# Substitutions in a minibinder against a Synechococcaceae VWFA domain

The target is a VWFA domain-containing protein from Synechococcaceae, possibly represented here by just one domain.

Target sequence: MEFNIALLQGGDPPQPITQLSASQVSLQVNRVTDLLGIPQPVTLTLTPTRIENPPPDLPQRPLLMAVLMDGSGSLLVLDPQSRRFLAVFRLLDQFRPAPLDLGAILRFDNRGAGFGLTALGQPLRTAQLLQDFTGDKELLRRGVLRAVPGGNTALYDATVEAGRFLSDFRPTERFNRRLVVFTDGIDNESTRSINQATQELTTLARERGQKLTVYVVGLGVDLNLLELQRLAAATEGTFVLARFADQLS

Starting binder, a 67-residue minibinder: MREQEVDIDAFLRDDGSVLLIVYEPDDPRLVTIIEVAPESAAELAEILRANGGSAKLDATLRVPDDD

This is the structural model for those sequences.
């Protein structure tokens, strides 16, 4: 037996309600989960102002997007016009208003050059937090511009840390969690192998019951396509070239 | 009165209104979007603000009986 949540009306079977006034419906909130993930009892009654049943084929979950920007010095040659910044800006232009879509900006270069904390207080040892989660597109754009090239490439270590950063933010809430990694695909400094990185990411998301997907955007023309595709595919994500990054859904 | 238990992700908007994303129990890809005006949401908005702007709620949806 299947229940529809779309404000059931009488009948057998129940039918979605498309003409019920929002003022005829109430919600009694019984528990609110706090920042520690603990449900707290409350007694609140809410009267909706508007009710909308979206079409079944459209995803409606809020987006939590972390961008991880490769900061290696090779990008001065491989992406001299900084097309990676433009690709992120196009993704940000598609954000729905807060709180539906939130973004964060991270950078990586050298192993051990990380800074910042996850929302659960875990230090970033390799990934560098440039802008924490916000719906403010101008803050996000400023964060992207701080992802300047200049170091080596600890891709796998940074990707695991960025995945943990994304996973630690409001971990019990049902976001579509997307990690978008911009890289030339040349890891020359990580302690992790690609297999270790993919296993850590998939284990983290599975243990928490989260939908966490890694998309990889390749920069330049001399890419390790197989490894980039494997990194994305481990979470059912995809690899795209930078000119197609604004087509990520 | 008809009642249904629902899972909700609640989000506080800048204007003080609250957006509720109500998930279908058997297919969580299906959602109902409910808006609560600022004057009706004030108590919840304070809780959400203290919680960083959003929270998961457990709620009972109540619909009047048919006439």
């Amino acid at each position: 037996m299947e229940f529809n949540i779309a404000l059931l009306q009488g009948g057998d079977p129940p039918q979605p309600i498309t003409q019920l006034s929002a003022s005829q419906v109430s919600l009694q909130v019984n528990r609110v989960t706090d920042l520690l993930g603990i449900p707290q009892p409350v007694t609140l009654t809410l009267t909706p102002t508007r009710i909308e049943n979206p079409p079944p084929d459209l995803p409606q979950r809020p987006l939590l997007m972390a961008v991880l920007m490769d900061g290696s010095g090779s990008l001065l040659v491989l992406d001299p016009q900084s097309r990676r910044f433009l690709a992120v800006f196009r993704l940000l232009d598609q954000f729905r208003p807060a709180p539906l879509d939130l973004g964060a900006i991270l950078r990586f270069d050298n192993r051990g050059a990380g800074f910042g904390l996850t929302a659960l207080g875990q230090p970033l040892r390799t990934a560098q937090l440039l802008q924490d989660f916000t719906g403010d597109k101008e803050l996000l754009r400023r964060g992207v511009l701080r992802a300047v090239p200049g170091g080596n490439t600890a891709l796998y270590d940074a990707t695991v840390e960025a995945g943990r950063f994304l996973s630690d933010f409001r971990p019990t809430e049902r976001f579509n969690r997307r990690l978008v990694v911009f890289t030339d695909g040349i890891d020359n400094e990580s302690t992790r192998s690609i297999n270790q990185a993919t296993q850590e990411l998939t284990t983290l998301a599975r243990e928490r019951g989260q939908k966490l997907t890694v998309y990889v955007v390749g920069l330049g023309v001399d890419l390790n396509l197989l490894e980039l595709q494997r990194l994305a595919a481990a979470t059912e994500g995809t690899f795209v070239l930078a000119r197609f990054a604004d087509q990520l859904s | 009165m008809r009642e249904q238990e629902v899972d909700i992700d609640a989000f506080l908007r800048d204007d003080g209104s609250v957006l509720l994303i109500v998930y279908e129990p058997d297919d969580p890809r299906l959602v109902t979007i409910i808006e609560v005006a600022p004057e009706s949401a004030a108590e919840l908005a304070e809780i959400l603000r203290a919680n960083g702007g959003s929270a998961k709620l457990d709620a009972t949806l109540r619909v009047p009986d048919d006439d």

The site centred on two exposed target strands, around Val25–Asp34 and Thr49–Glu52, which paired with the binder's fourth and third strands respectively. Target loops around Pro62, Pro99 and Arg174 completed the surface. All structures and binding effects here were computed, and none was measured. Each candidate was built on and compared with the template, the best design up to that point.

## 1. Phe11Ser/Asn51His

Adding Phe11Ser/Asn51His was predicted to weaken binding. Phe11 had rested against target Pro99 and Phe175, whereas serine found no lasting partner. In the binder's helix, His51 still touched target Asp34 but lost asparagine's hydrogen bonds to the backbone of target Thr33 and Leu35. Either loss could have been responsible.

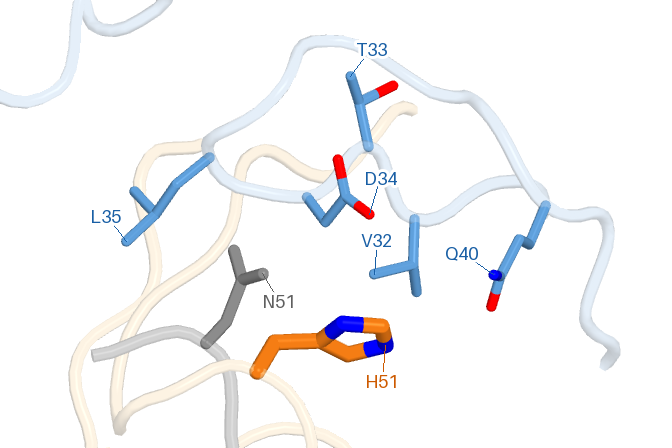
Asn51His near target Thr33, Asp34 and Leu35, with the old side chain gray, the new one orange and target residues blue. Throughout, dashed lines are the polar contacts of just the one model drawn; a bond that most other predictions lack is treated as absent in the text.

## 2. Val36Ile/Pro64Arg

The computed verdict on Val36Ile/Pro64Arg was that it stabilized binding. Val36 had only grazed the target, while the longer isoleucine reached target Pro48. Arg64 supplied the backbone NH that proline lacks, pairing with target Gln24, and also hydrogen-bonded to the backbone of target Ser23. Both changes plausibly helped, and this candidate became the template.

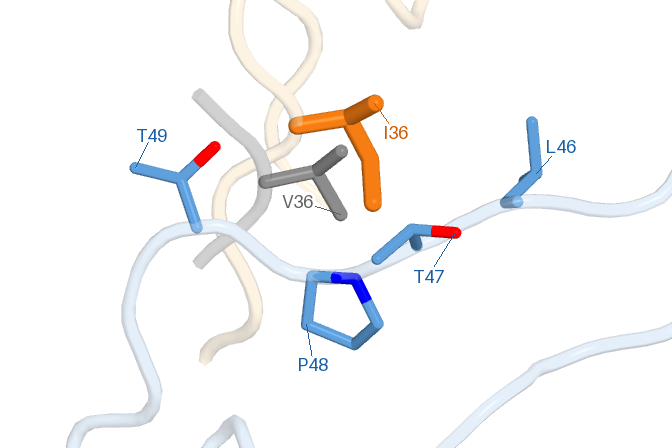
Val36Ile beside target Leu46, Thr47, Pro48 and Thr49.

## 3. Glu43Leu/Asn51Trp

With Glu43Leu/Asn51Trp, the modelled grip on the target loosened. Leu43 met target Leu44 just as glutamate had. Trp51 spread across target Val32, Thr33, Asp34 and Gln40 but gave up asparagine's hydrogen bonds, and binder Ile47 left target Val32. Extra bulk apparently could not replace a precise polar fit.

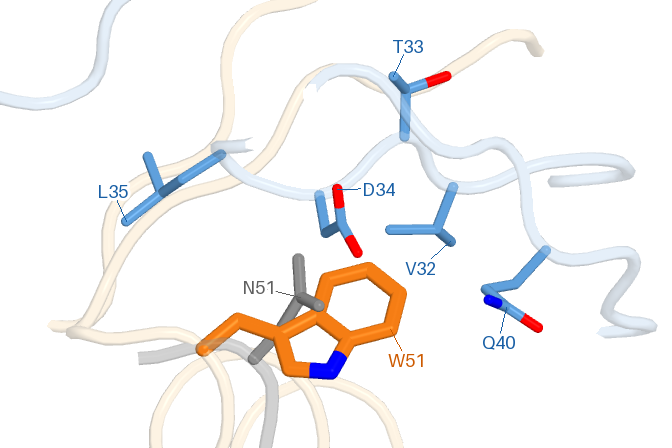
Asn51Trp among target Val32, Thr33, Asp34, Leu35 and Gln40.

## 4. Leu30Ile/Thr60Ile

After Leu30Ile/Thr60Ile, predicted binding moved neither up nor down. Ile30 improved on leucine's glancing contacts, touching target Pro54 and bonding through its backbone to target Gln60. Ile60 kept its strand pairing with target Gln28 but, lacking a hydroxyl, lost the bond to target Asn30. Gain and loss may have cancelled, and the template stayed.

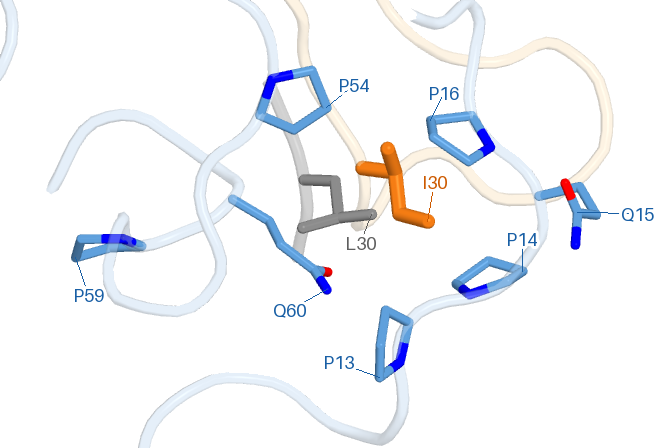
Leu30Ile near target Pro54, Pro59 and Gln60.

## 5. Asp58Glu/Arg64Gly

I'd call Asp58Glu/Arg64Gly neutral for predicted binding. Glu58 still lay against target Arg31 but lost the salt bridge, and Gly64 lost the bond to target Ser23. Both retained their backbone pairing, which perhaps mattered more than those exposed polar contacts. Neither substitution was kept.

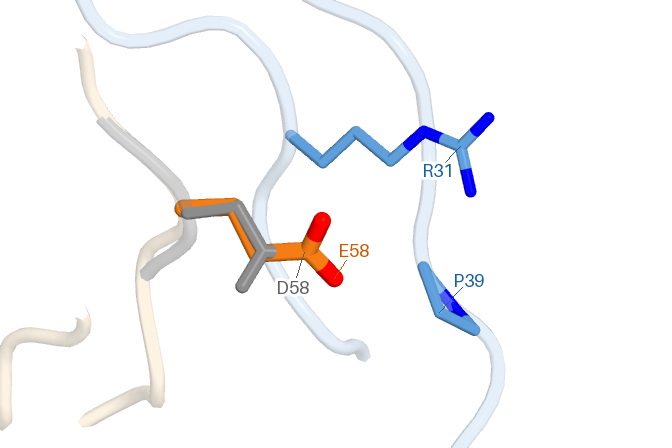
Asp58Glu beside target Arg31 and Pro39.

## 6. Leu30Met/Ala59Glu/Leu61Phe

Leu30Met/Ala59Glu/Leu61Phe seemed to diminish predicted affinity severely. The complex could not be modelled reliably, so the new contacts are unknown. Ala59 had faced target Val29, and Leu61 had sat among target Ile17, Val25 and Leu27. A charge or a large ring might fit this hydrophobic face poorly, though no single substitution could be blamed.

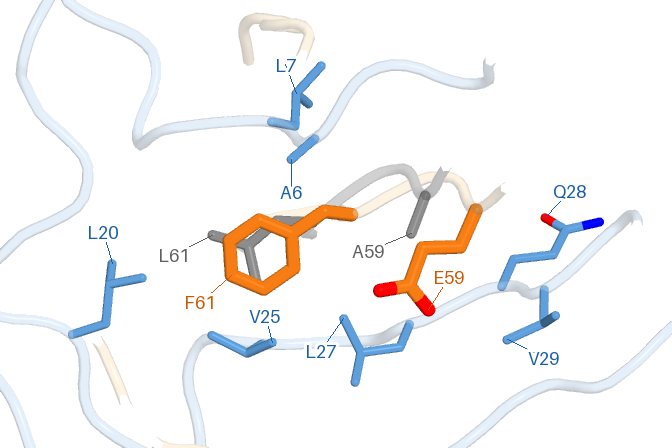
Leu61Phe and Ala59Glu with target Val25, Leu27, Gln28 and Val29.

## 7. Ala55Leu/Asp66Ser

Adding Ala55Leu/Asp66Ser made computed binding weaker. Position 66 only brushed target Gln24 with either residue. Leu55 reached target Val32 and Asp34 more fully than alanine had, but binder Ile47 lost target Val32, and binder Asn51 lost target Thr33 and Asp34. The leucine probably crowded the helix away from its partners.

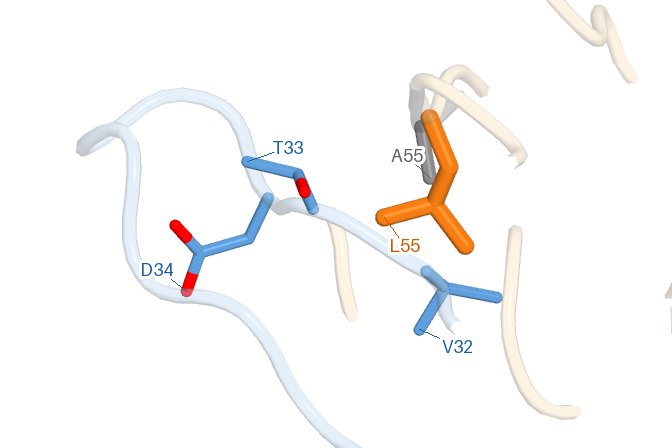
Ala55Leu next to target Val32, Thr33 and Asp34.

## 8. Gln4Ala/Arg29Asp/Arg64Leu

Gln4Ala/Arg29Asp/Arg64Leu was predicted to be strongly stabilizing for binding. Ala4 gave up glutamine's contacts with target Gln15. Arg29 had leaned on target Gln60, whereas aspartate formed salt bridges with target Arg61 and Lys211, suiting that basic patch. Leu64 kept the backbone pairing and laid its side chain across target Gln24 and Ser26. The credit could not be divided, and all three entered the template.

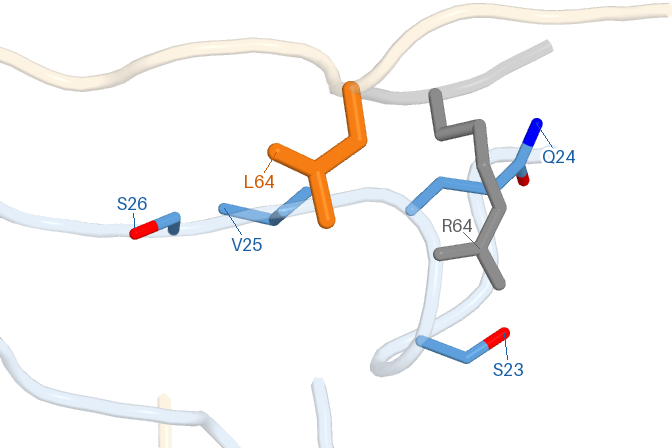
Arg64Leu alongside target Ser23, Gln24, Val25 and Ser26.

## 9. Ile21Leu/Leu64Phe

The modelled grip of the Ile21Leu/Leu64Phe variant loosened sharply. Leu21 kept target Pro62 and added target Leu100, while Phe64 held its backbone pairing and target Ser26 but no longer lay against target Gln24. Elsewhere, binder Val31 and Thr32 lost hydrogen bonds to target Gln60 and Asn53. The modest local changes hardly explained so large a drop.

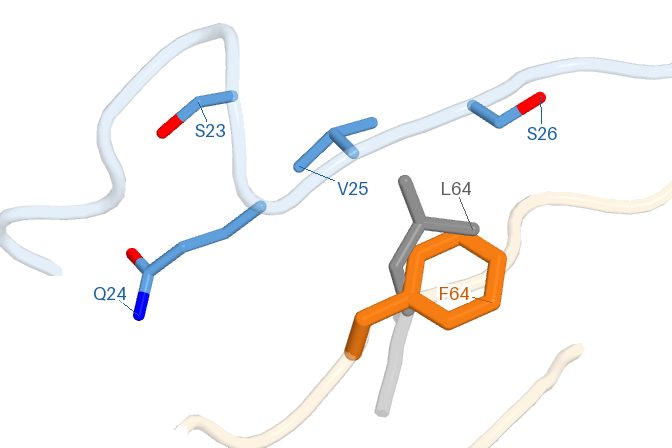
Leu64Phe alongside target Gln24, Val25 and Ser26.

## 10. Leu57Met/Leu61Ile

Leu57Met/Leu61Ile moved predicted binding upward. Met57 covered target Val29 and Val32, as leucine had. Ile61 kept target Val25 but shed target Phe3, Leu7 and Leu27, while binder Arg2 and Thr60 gained hydrogen bonds to target Leu8 and Asn30. Isoleucine's β-branching suits a strand and may have steadied the pairing, although the contacts offered no clear explanation. This became the template.

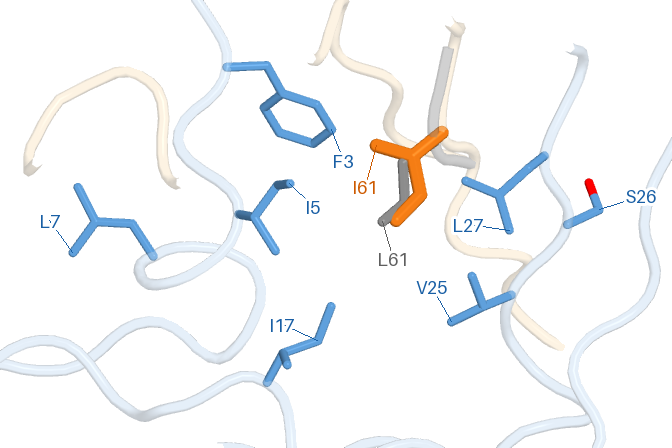
Leu61Ile among target Phe3, Leu7, Val25 and Leu27.

## 11. Ile47Tyr/Asp58Tyr

I'd count Ile47Tyr/Asp58Tyr as a loss for predicted binding. Tyr47 kept target Val32 and added a hydrogen bond to the backbone of target Thr33. Tyr58 preserved the strand pairing and contact with target Arg31, and also reached target Pro39. These gains did not explain the decline, though removing an acid beside an arginine may have contributed.

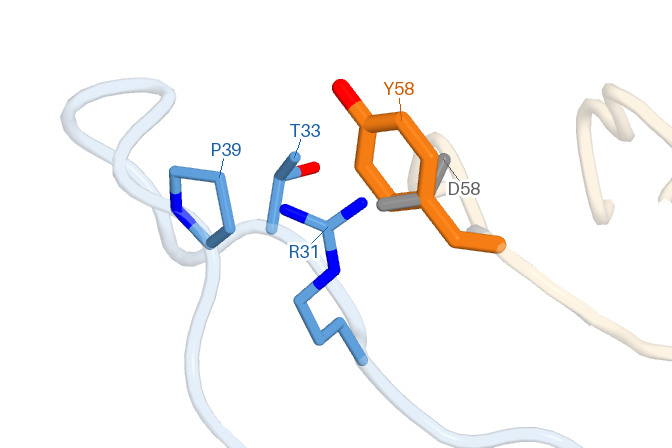
Asp58Tyr with target Arg31, Thr33 and Pro39.

## 12. Glu35Trp/Ile61Leu/Leu64Gln

Glu35Trp/Ile61Leu/Leu64Gln appeared to cut computed affinity greatly. Trp35 stayed paired with target Thr49 and Arg50 but put a ring against the arginine in place of an acid. Leu61 regained target Leu27, while binder Ile34 lost it. Gln64 traded leucine's packing against target Gln24 for another hydrogen bond. Two substitutions undid parts of earlier improvements, but their individual costs were unresolved.

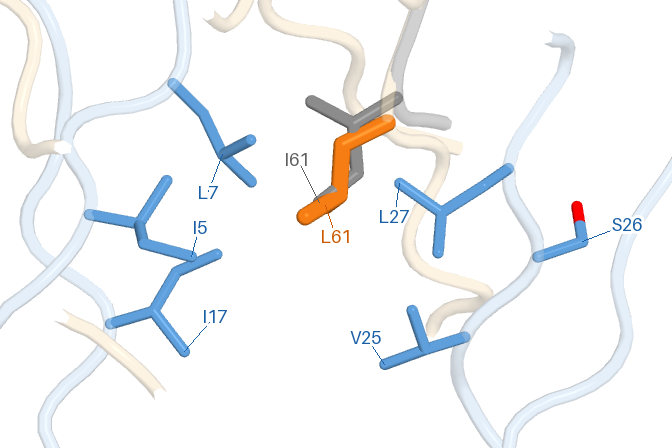
Ile61Leu near target Leu7, Val25 and Leu27.

## 13. Ala4Glu/Pro25Asp

Adding Ala4Glu/Pro25Asp was expected to make binding much weaker. Neither position had a persistent target contact before or after. However, binder Glu24 lost its hydrogen bonds to the backbone of target Ile5 and Ala6. Pro25 may have held its neighbour's loop in shape, though the added negative charge could also have mattered.

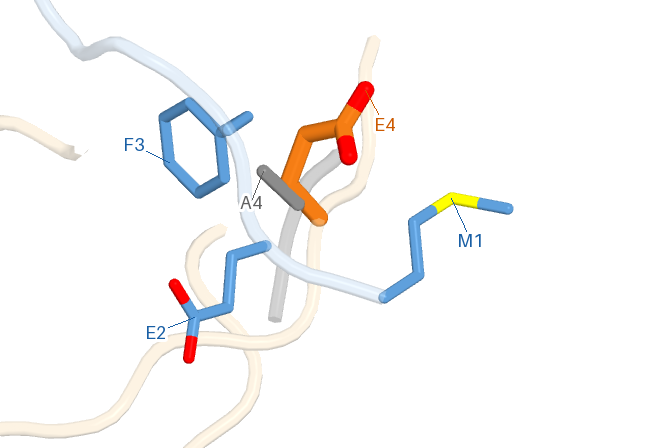
Ala4Glu with target Met1, Glu2 and Phe3.

## 14. Glu24Ala/Ser54Pro

Glu24Ala/Ser54Pro came out as strongly destabilizing in the modelled complex. Ala24 could not reproduce glutamate's bonds to the backbone of target Ile5 and Ala6. Pro54, with neither a hydroxyl nor a backbone NH, lost serine's bonds to target Arg170 and Glu173. Binder Asp9 also let go of target Glu173 and Arg174. Two separate polar anchors were thus removed together.

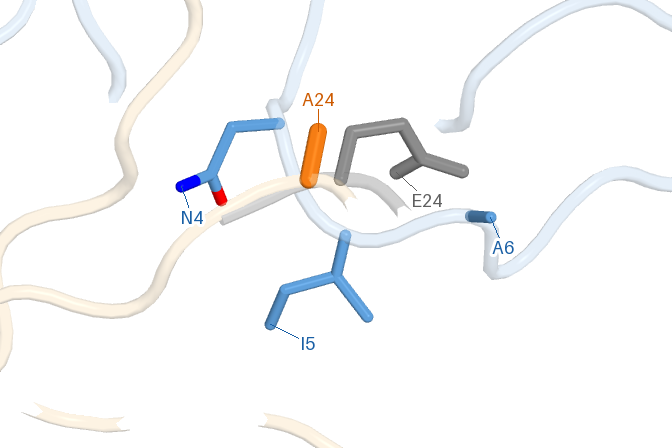
Glu24Ala beside target Asn4, Ile5 and Ala6.

## 15. Thr32Trp/Glu35Asp/Lys56Leu

The predicted grip slackened greatly with Thr32Trp/Glu35Asp/Lys56Leu. Trp32 exchanged threonine's hydrogen bond to target Asn53 for packing against it and target Thr18 and Leu20. Asp35 gained a salt bridge with target Arg50, while Leu56 stayed paired with target Thr33 but lost target Thr172. Binder Phe11 and Glu24 also lost target Phe175 and Ile5 respectively, suggesting a wider disturbance that outweighed the new contacts.

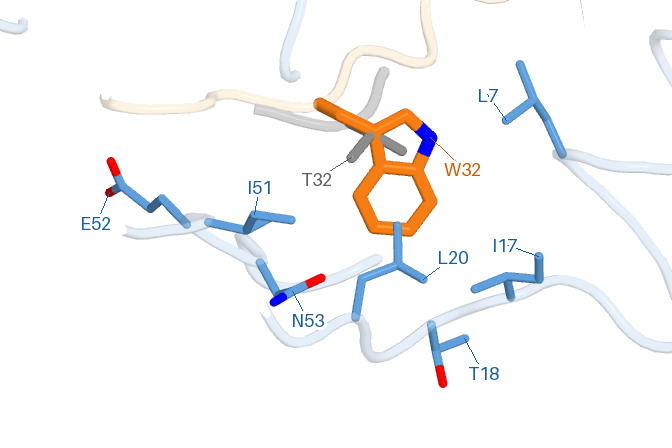
Thr32Trp near target Thr18, Leu20 and Asn53.

## 16. Leu30Val/Thr32Ala

After Leu30Val/Thr32Ala, computed binding fell steeply. Val30 kept target Gln60 and added target Pro54, but Ala32 lost the hydrogen bond to target Asn53 and only skimmed the surface. Since Ile30 had been tolerated earlier and both replacements of Thr32 accompanied large declines, the threonine seemed the likelier cause, although it was never changed alone.

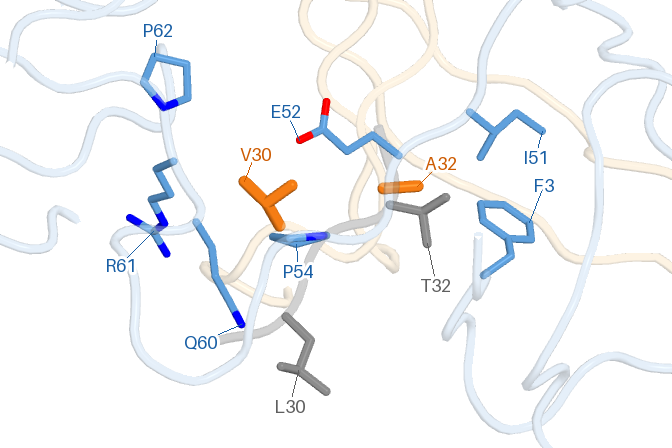
Thr32Ala and Leu30Val near target Glu52, Pro54 and Gln60.

## The best design and the target's preferences

Candidate 10 was the best overall, with a confidently modelled interface and predicted binding far better than the start. It carried Gln4Ala/Arg29Asp/Val36Ile/Leu57Met/Leu61Ile/Pro64Leu.

Final sequence: MREAEVDIDAFLRDDGSVLLIVYEPDDPDLVTIIEIAPESAAELAEILRANGGSAKMDATIRVLDDD

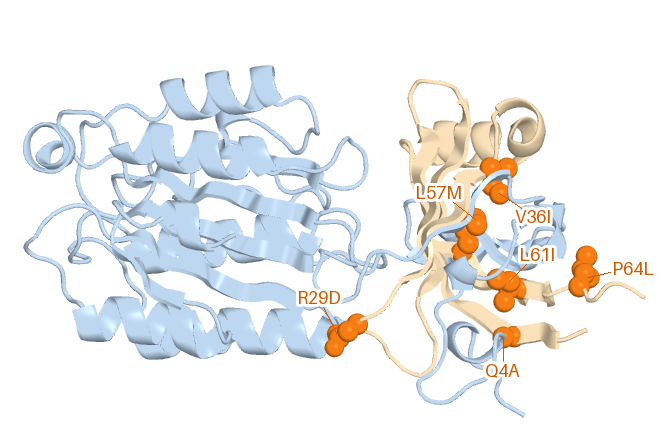
The whole final complex, with the target pale blue, the binder pale orange and side chains that differ from the start as orange spheres.

The predictions favored backbone pairing along both target strands, through binder positions 33–35 and 56–64, with a non-proline residue at 64, where leucine served well. The accompanying nonpolar side chains were moderate in size: Ile36 on target Pro48, Met57 and Ala59 on target Val29, and Ile61 on target Val25. The binder's aromatic Phe11 suited target Pro99 and Phe175.

The models also favored keeping the binder's polar anchors: Glu24 for the backbone of target Ile5 and Ala6, Thr32 for target Asn53, Asn51 for the backbone of target Thr33 and Leu35, and Ser54 for target Arg170 and Glu173. Binder Asp29 belonged to the largest improvement, although its salt bridges did not persist in the final model.

What the predictions disfavored were combinations that removed those anchors, replaced binder Pro25, enlarged binder Ala55, or put aromatic rings at binder positions 32, 35, 47, 51, 58, 61 or 64. Because substitutions always came in groups, these preferences remain inferences, but added contact repeatedly failed to help when existing hydrogen bonds were lost.